Dopa 4,5-dioxygenase is a bacterial enzyme. The site considered here combined a helical face, where small nonpolar side chains lay among charged ones, with an adjoining loop and a short strand.

Target sequence: MPHFPDYHAHVYFDPEEAEEAGALCKAMKDSLGIAMGRVHSRPVGPHPRGSCQMTIPADRIGEALEWMMLNRGRFTVFCHGNSGNDLADHTAHVMWLGPSEALDISQFLPR

The starting binder was an antibody Fv: VH: QVQLVQSGAEVKKPGASVKVSCKGSGYDIAKHYMHWVRQAPGQRLEWIGEIYAKLNIIKYNQKFKGRVTLTVDISASTAYMELSSLRSEDTAVYYCARPDFENEEEGVGIWGQGTLVTVSS VL: DVVMTQSPLSLPVTPGEPASISCRSSQSLLDDYDDNLLNWYLQKPGQSPQLLIYGDSYRASGVPDRFSGSGSGTDFTLKISRVEAEDVGVYYCMQDLPGPYTFGQGTKVEIK

Backbone model:
């Protein structure tokens, strides 16, 4: 039984790059058959820049990581497992393709 | 600033082929999807296919399977749609179009001016 | 293929009055994120289509706020709160689920 049923990969981009990054995410969806979220041109949630989320099933994570290594180019990708614990998923269960960036995790902290 | 400019109108006979060009300016044509859509007189819009030249990802509407070829000449910043074995029902205005970078979705927001292709004997 | 059905097919309007266009899909347009993959286009006479609404309810850049979209799953509505003379043309809904994109038949909006 996998600890992470699926993963999120967030492709980060600056506002002027939104369409190029969205096309990259669509190419990933078209190549791998994985789900693609909306392209957000401004920061949403914990994300420091514009982002687009891909949802990757656990049995596709190896293939998806290889695809991103080959094709992401200059785009930083924040990838994390989904355990049901949002704080851990954004602090401990993480990997970065490219330079890491600071996340706003305040929404996940205990009150 | 993104513009799509298409080649001029064409008149063809049944059985011939047509190749419509779409020159993109203001962006890198290889790193964005290009869509092709047509509209026959009095008919609804019809999606033909799409191409992502960077990775050579090409999808066709199954209706056109075997008759349509999408290509991109990256150095000329120009996309092409070639339709072979033309029939009279292929008479339509053909559009190239791409997603607008101001949209957060795959909605196709930037369109060429259209190319009328007339197929008559 | 997903079948898109619009009603009415012809909509004569008086300027200043509201207008409403219906679009129905043969299957749910919700994606894995509960977003509706439904777009609205306007094609003015002699022009290329222009995007009005994407994602069911989001206005494209430069589209006046008198245009609004709403719906759920298979039933969608485009509303124009006060029709202006410049709003004449043919309105199309379009779905962008994976597979071939498909359009509705169009709704011709014209001044009475």
């Amino acid at each position: 039984m996998p600890h992470f049923p699926d993963y999120h990969a967030h492709v980060y981009f600056d506002p002027e790059e939104a369409e190029e990054a969205g096309a990259l995410c669509k190419a990933m969806k078209d190549s791998l058959g994985i789900a693609m979220g909306r392209v957000h041109s401004r920061p949403v949630g914990p994300h420091p820049r514009g982002s687009c989320q891909m949802t990757i099933p656990a049995d596709r994570i190896g293939e998806a990581l290889e695809w991103m290594m080959l094709n992401r180019g200059r785009f930083t990708v924040f990838c994390h497992g989904n355990s049901g614990n949002d704080l851990a998923d954004h602090t401990a269960h993480v990997m970065w393709l490219g330079p890491s960036e600071a996340l706003d995790i305040s929404q996940f902290l205990p009150r | 600033q993104v513009q799509l400019v298409q080649s001029g109108a064409e008149v063809k006979k049944p059985g011939a082929s047509v190749k419509v060009s779409c020159k993109g300016s203001g962006y890198d044509i290889a790193k964005h999807y290009m869509h092709w859509v047509r509209q026959a007189p009095g008919q609804r819009l019809e999606w033909i296919g799409e191409i992502y030249a960077k990775l050579n990802i090409i999808k066709y509407n199954q209706k056109f399977k075997g008759r349509v070829t999408l290509t991109v000449d990256i150095s000329a910043s120009t996309a092409y749609m070639e339709l072979s074995s033309l029939r009279s029902e292929d008479t339509a205005v053909y559009y190239c179009a791409r997603p607008d970078f101001e949209n957060e979705e795959e909605g196709v927001g930037i369109w060429g001016q259209g190319t009328l292709v007339t197929v008559s004997s | 293929d997903v079948v898109m059905t619009q009603s009415p097919l012809s909509l004569p309007v008086t300027p200043g009055e509201p207008a409403s266009i219906s679009c129905r899909s043969s299957q749910s347009l919700l994606d894995d994120y509960d977003d509706n993959l439904l777009n609205w286009y306007l094609q003015k006479p002699g022009q290329s289509p222009q995007l009005l609404i994407y994602g069911d309810s989001y206005r494209a850049s430069g589209v006046p706020d008198r245009f609004s979209g709403s719906g759920s799953g298979t039933d969608f509505t485009l509303k124009i709160s006060r029709v202006e003379a410049e709003d004449v043309g043919v309105y199309y809904c379009m779905q962008d689920l994976p597979g071939p994109y498909t359009f509705g038949q169009g709704t011709k909006v014209e001044i009475k």

All structures and binding changes were computed for each variant, not measured. Numbering runs sequentially along each chain rather than by an antibody scheme. Binder residues are marked heavy or light, and unmarked residues belong to the target. Each round edited the parent, the best design up to that point.

## Round 1

Heavy Y33->W in CDR-H1 and light D35->M in CDR-L1 were together predicted to be strongly deleterious. Heavy Y33 had rested against helical A23, K26 and A27, hydrogen bonding to D30 and the A27 backbone, while light D35 had formed a salt bridge with R38. Tryptophan lacks the hydroxyl and methionine the charge, so either could have been costly. The variant could not be placed reliably, which left its contacts unknown.

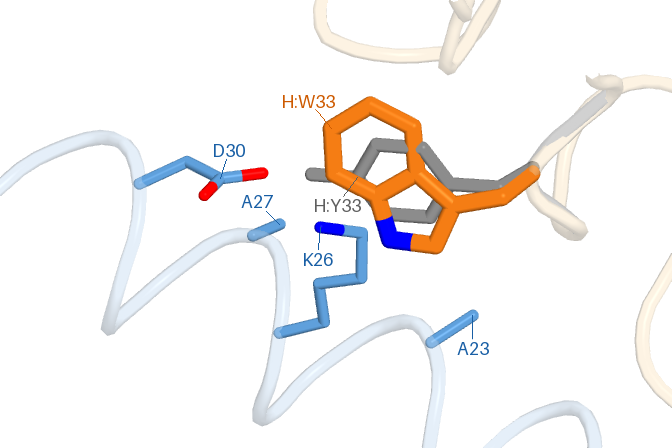
Heavy Y33->W, laid onto the parent's pose near A23, K26, A27 and D30, with the old side chain gray, the new one orange and target residues blue. Dashes in these pictures mark polar contacts in a single prediction; the text counts only contacts that most of the models share.

## Round 2

Heavy K31->V in CDR-H1, paired with heavy E102->K in CDR-H3, was predicted to be beneficial. Heavy K31 had made a salt bridge with E20 but lay near the like charge of R74; valine still touched E20 without either charge interaction. Heavy E102 had lacked a steady partner, whereas the lysine reached E19. Moving positive charge away from an arginine and toward a glutamate plausibly helped, although neither edit was isolated. Both were carried forward.

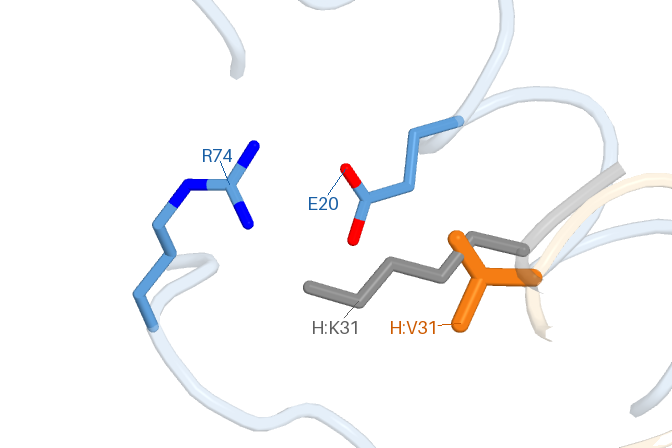
Heavy K31->V beside target E20 and R74.

## Round 3

The combination of heavy L55->N in CDR-H2 and light Y33->Q in CDR-L1 was predicted to be deleterious. Heavy L55 had leaned on W67 and N71, and asparagine traded that packing for a hydrogen bond to N71. Light Y33 had covered loop residues A35, M36 and G37 and hydrogen bonded to Q53 and T55 in the strand; glutamine only grazed M36 and G37. Poorer packing at either position could explain the result.

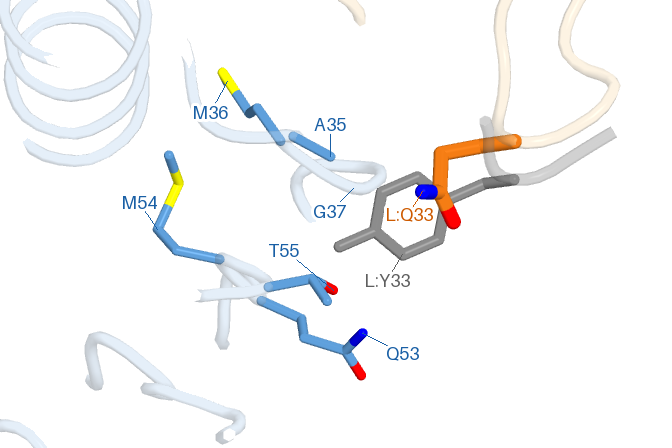
Light Y33->Q beside target A35 to G37 and Q53 to T55.

## Round 4

Light Y33->Q returned with heavy K102->Q, and this pair was predicted to be neutral. Light Q33 again only skimmed the loop, and heavy Q102 lost touch with E19. The contacts did not explain why these losses were tolerated. The comparison hinted that heavy L55->N had caused the trouble in round 3, unless the present edits offset each other. The parent was retained.

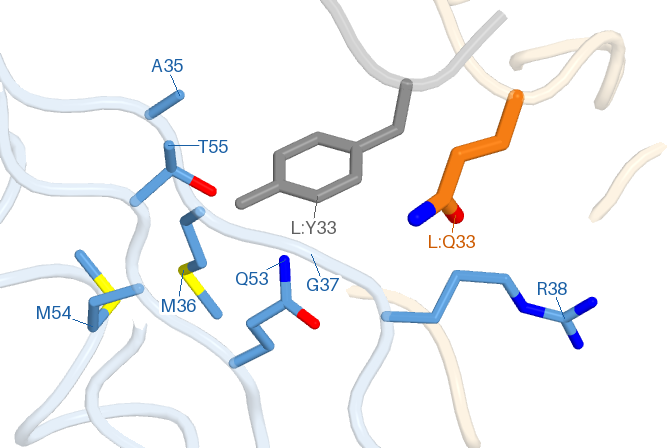
Light Y33->Q with target A35 to R38 and Q53 to T55.

## Round 5

On its own, heavy V108->K in CDR-H3 was predicted to be beneficial. Neither side chain contacted the target steadily, but other residues gained partners: the heavy F101 backbone hydrogen bonded to E19, heavy N103 met V39, and light D35 settled against R38. The effect was therefore probably indirect, through loop shape or overall charge. This variant became the parent.

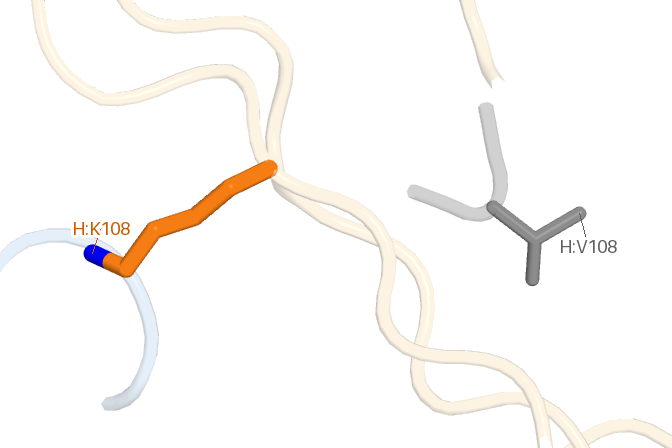
Heavy V108->K, with the old binder laid onto the new pose and no target residue near enough to draw.

## Round 6

Heavy P99->N in CDR-H3 was predicted to be neutral. Proline had brushed E19, and asparagine found no lasting contact. Nearby, heavy F101 released E19, G22 and M36, while heavy K102 gained hydrogen bonds to the backbones of M36 and V39. Removing proline's constraint may have let the loop adopt a different but comparable arrangement. The edit was not kept.

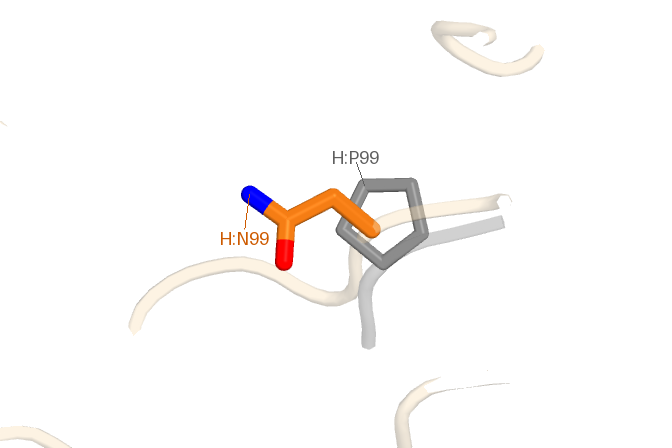
Heavy P99->N, with no target residue within drawing range.

## Round 7

Heavy V31->K and heavy H32->G, neighbours in CDR-H1, were predicted to be strongly deleterious. The restored lysine recovered its salt bridge with E20 along with its proximity to R74. Histidine had lain against E19 and E20, whereas glycine scarcely reached A23. Heavy Y33 also lost its packing with A23 and its hydrogen bond to A27, suggesting that a more flexible loop supported this tyrosine less well.

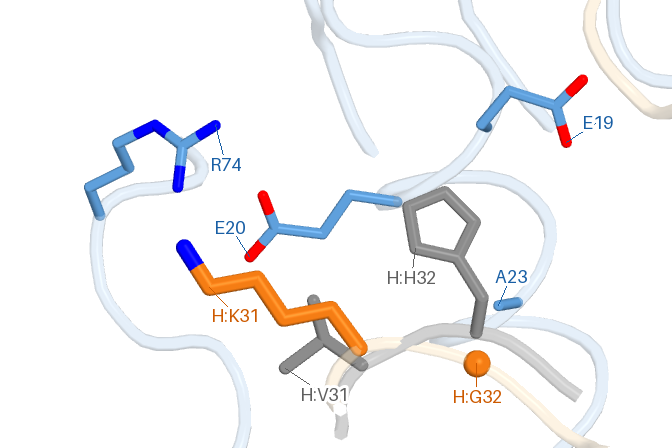
Heavy V31->K and heavy H32->G near target E19, E20, A23 and R74.

## Round 8

For heavy L55->F with light Y33->R, the predicted effect was strongly deleterious. Phenylalanine kept contact with W67 and N71 and extended to L24 and A27. Arginine retained only G37 from the tyrosine's loop and strand contacts. Its charge may have been unwelcome near R38, or the larger phenylalanine may have shifted the fit; CDR-H3 also lost contacts, including the salt bridge from heavy E105 to R42.

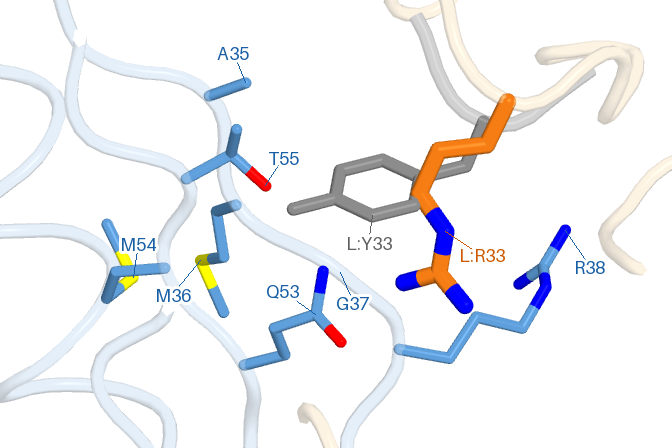
Light Y33->R alongside target A35 to R38 and Q53 to T55.

## Round 9

In CDR-H2, heavy Y52->L and heavy K54->L were jointly predicted to be strongly deleterious. Heavy Y52 had lain over A23 and A27, while heavy K54 had only glanced off N71. No dependable model of the new complex emerged. Alanines a helical turn apart offer a shallow surface that suits a flat ring, so losing the tyrosine was a plausible, unproven cause.

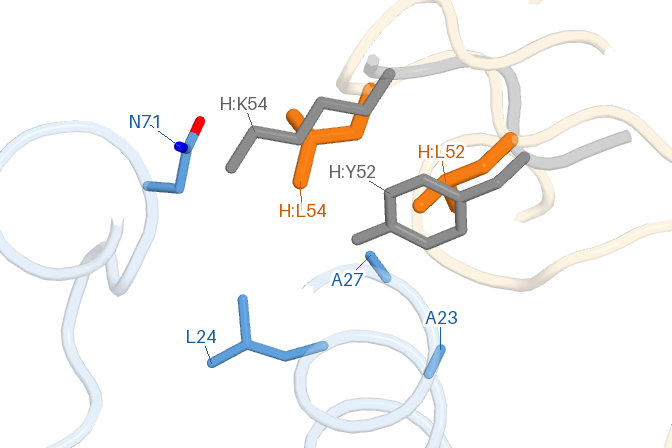
Heavy Y52->L and heavy K54->L with target A23, L24, A27 and N71.

## Round 10

Combining heavy V31->K with heavy Y52->L was predicted to be deleterious. The lysine again sat near both E20 and R74, and leucine hardly reached the alanines that tyrosine had covered. This fitted a preference for a ring at heavy position 52, but the lysine had also appeared in the decline of round 7 and could have shared responsibility.

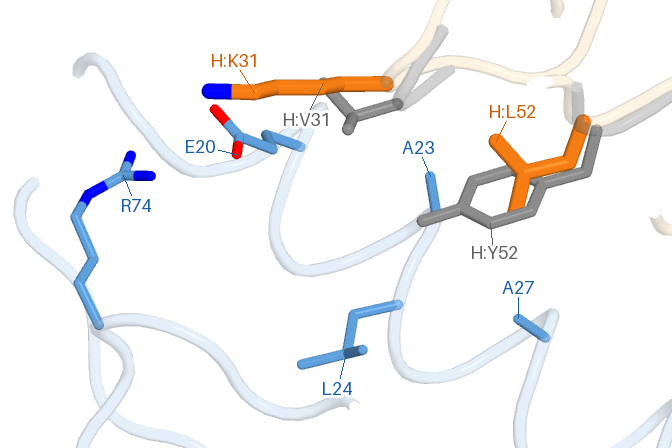
Heavy V31->K and heavy Y52->L near target E20, A23, A27 and R74.

## Round 11

Heavy Y52->M and light Y33->V gave a variant whose predicted change was deleterious. Methionine made no steady contact where the ring had met A23 and A27. Valine touched A35 and T55 but could not reproduce the hydrogen bonds to the strand. Light D32 and light D35 also lost packing against the target loop, so both sides of the interface appeared to loosen.

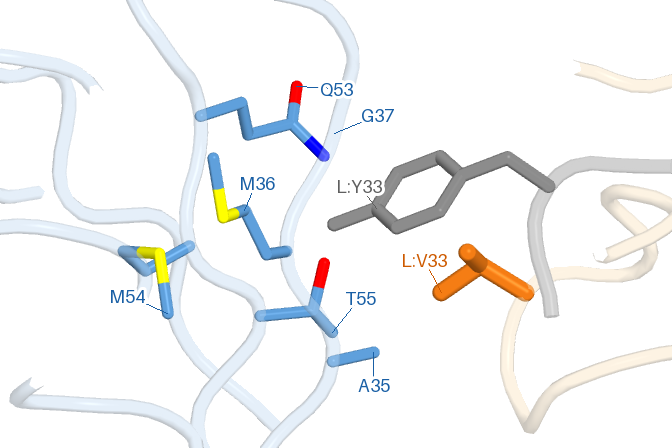
Light Y33->V beside target A35 to G37 and Q53 to T55.

## Round 12

Heavy L55->Y, together with heavy D100->Q in CDR-H3, was predicted to be strongly deleterious. Tyrosine lost leucine's contact with W67 and only brushed L24, A27 and N71. Heavy D100 had touched E19 despite their like charges; glutamine drew away, and the heavy F101 hydrogen bond to E19 disappeared. Any relief of repulsion was apparently outweighed by poorer fit.

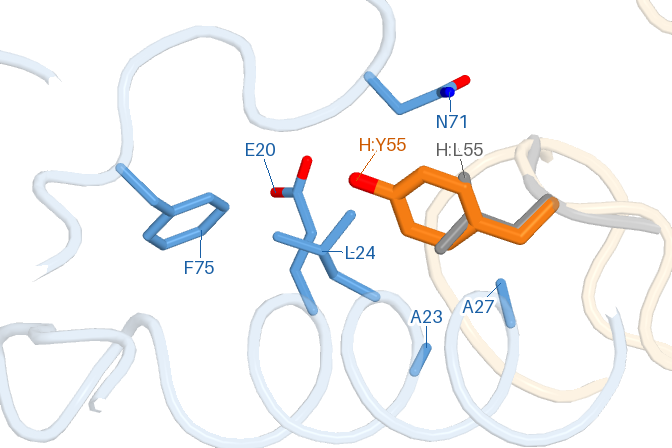
Heavy L55->Y, with the old binder laid onto the new pose, near target L24, A27, N71 and F75.

## Round 13

Heavy N103->L in CDR-H3 and light Y54->R in the framework were predicted to be beneficial. Asparagine had touched V39 and hydrogen bonded to S41; leucine kept only V39, a suitable nonpolar partner. Light Y54 had grazed R38, and arginine had no steady contact. Meanwhile heavy K102 engaged G37 and the M36 backbone, heavy K54 bonded to the N71 backbone, and heavy F101 gave up contacts. The rearrangement may have helped, though a similar shift had been neutral in round 6. Both edits entered the parent.

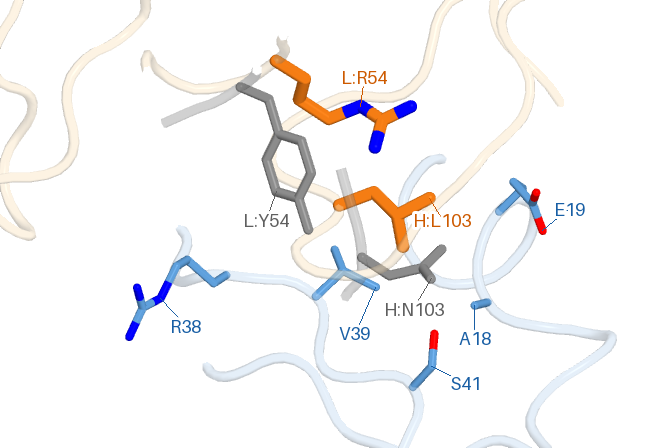
Heavy N103->L and light Y54->R with target E19, R38, V39 and S41.

## Round 14

For heavy E105->D in CDR-H3 with light Y33->M, the prediction was neutral. The shorter acid exchanged a salt bridge with R42 for a hydrogen bond to S41. Methionine lost the tyrosine's hydrogen bonds but still covered A35, M36 and G37, suggesting that those bonds were dispensable in this setting. The parent stayed unchanged.

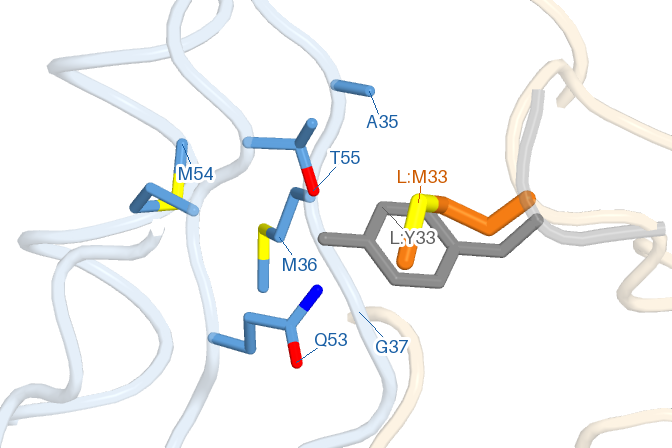
Light Y33->M against target A35 to G37 and Q53 to T55.

## Round 15

The single edit light D31->N in CDR-L1 was predicted to be deleterious. Acid and amide both made only marginal contact with M36, which did not explain the result. Elsewhere, heavy K102 and heavy K54 lost the backbone bonds gained in round 13, while heavy F101 regained its former contacts. The charge may have influenced loop placement indirectly, and the edit was discarded.

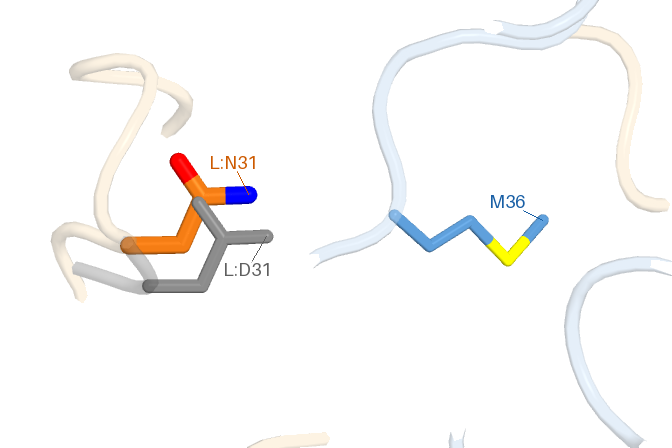
Light D31->N next to target M36.

## The resulting design

The best design came from round 13 and carried heavy K31->V, heavy E102->K, heavy N103->L, heavy V108->K and light Y54->R. Together these were predicted to be strongly beneficial relative to the start, with a confidently modelled interface.

Final sequence: VH: QVQLVQSGAEVKKPGASVKVSCKGSGYDIAVHYMHWVRQAPGQRLEWIGEIYAKLNIIKYNQKFKGRVTLTVDISASTAYMELSSLRSEDTAVYYCARPDFKLEEEGKGIWGQGTLVTVSS VL: DVVMTQSPLSLPVTPGEPASISCRSSQSLLDDYDDNLLNWYLQKPGQSPQLLIRGDSYRASGVPDRFSGSGSGTDFTLKISRVEAEDVGVYYCMQDLPGPYTFGQGTKVEIK

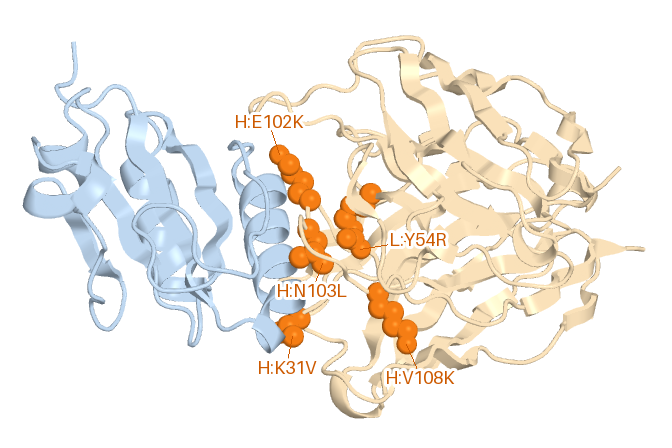
The whole final complex, with the target pale blue, the binder pale orange and side chains that differ from the start as orange spheres.

On the helical face, the predictions favored keeping heavy H32 against E19 and E20, tyrosines at heavy 33 and 52 over A23 and A27, and a compact aliphatic heavy L55 against W67 and N71. Valine was favored over lysine at heavy 31. Salt bridges from heavy E50 to K26 and heavy K59 to D30 completed this face, though neither position was edited.

Along the target loop, the favored design used heavy K102 to reach the backbone, a nonpolar heavy L103 against V39, and a broad side chain at light 33 over A35 to G37. Tyrosine served there, with methionine tolerated in one pairing and glutamine in one of two. Single edits supported lysine at heavy 108 and aspartate at light 31, despite little direct contact.

The predictions disfavored variants that replaced the rings at heavy 32, 33 or 52, made heavy 55 polar or aromatic, or put arginine or valine at light 33, although all of this evidence came from paired edits. Every accepted round added net positive charge, but so did several deleterious ones, so the predictions favored such charge only at particular positions and with the helical packing preserved.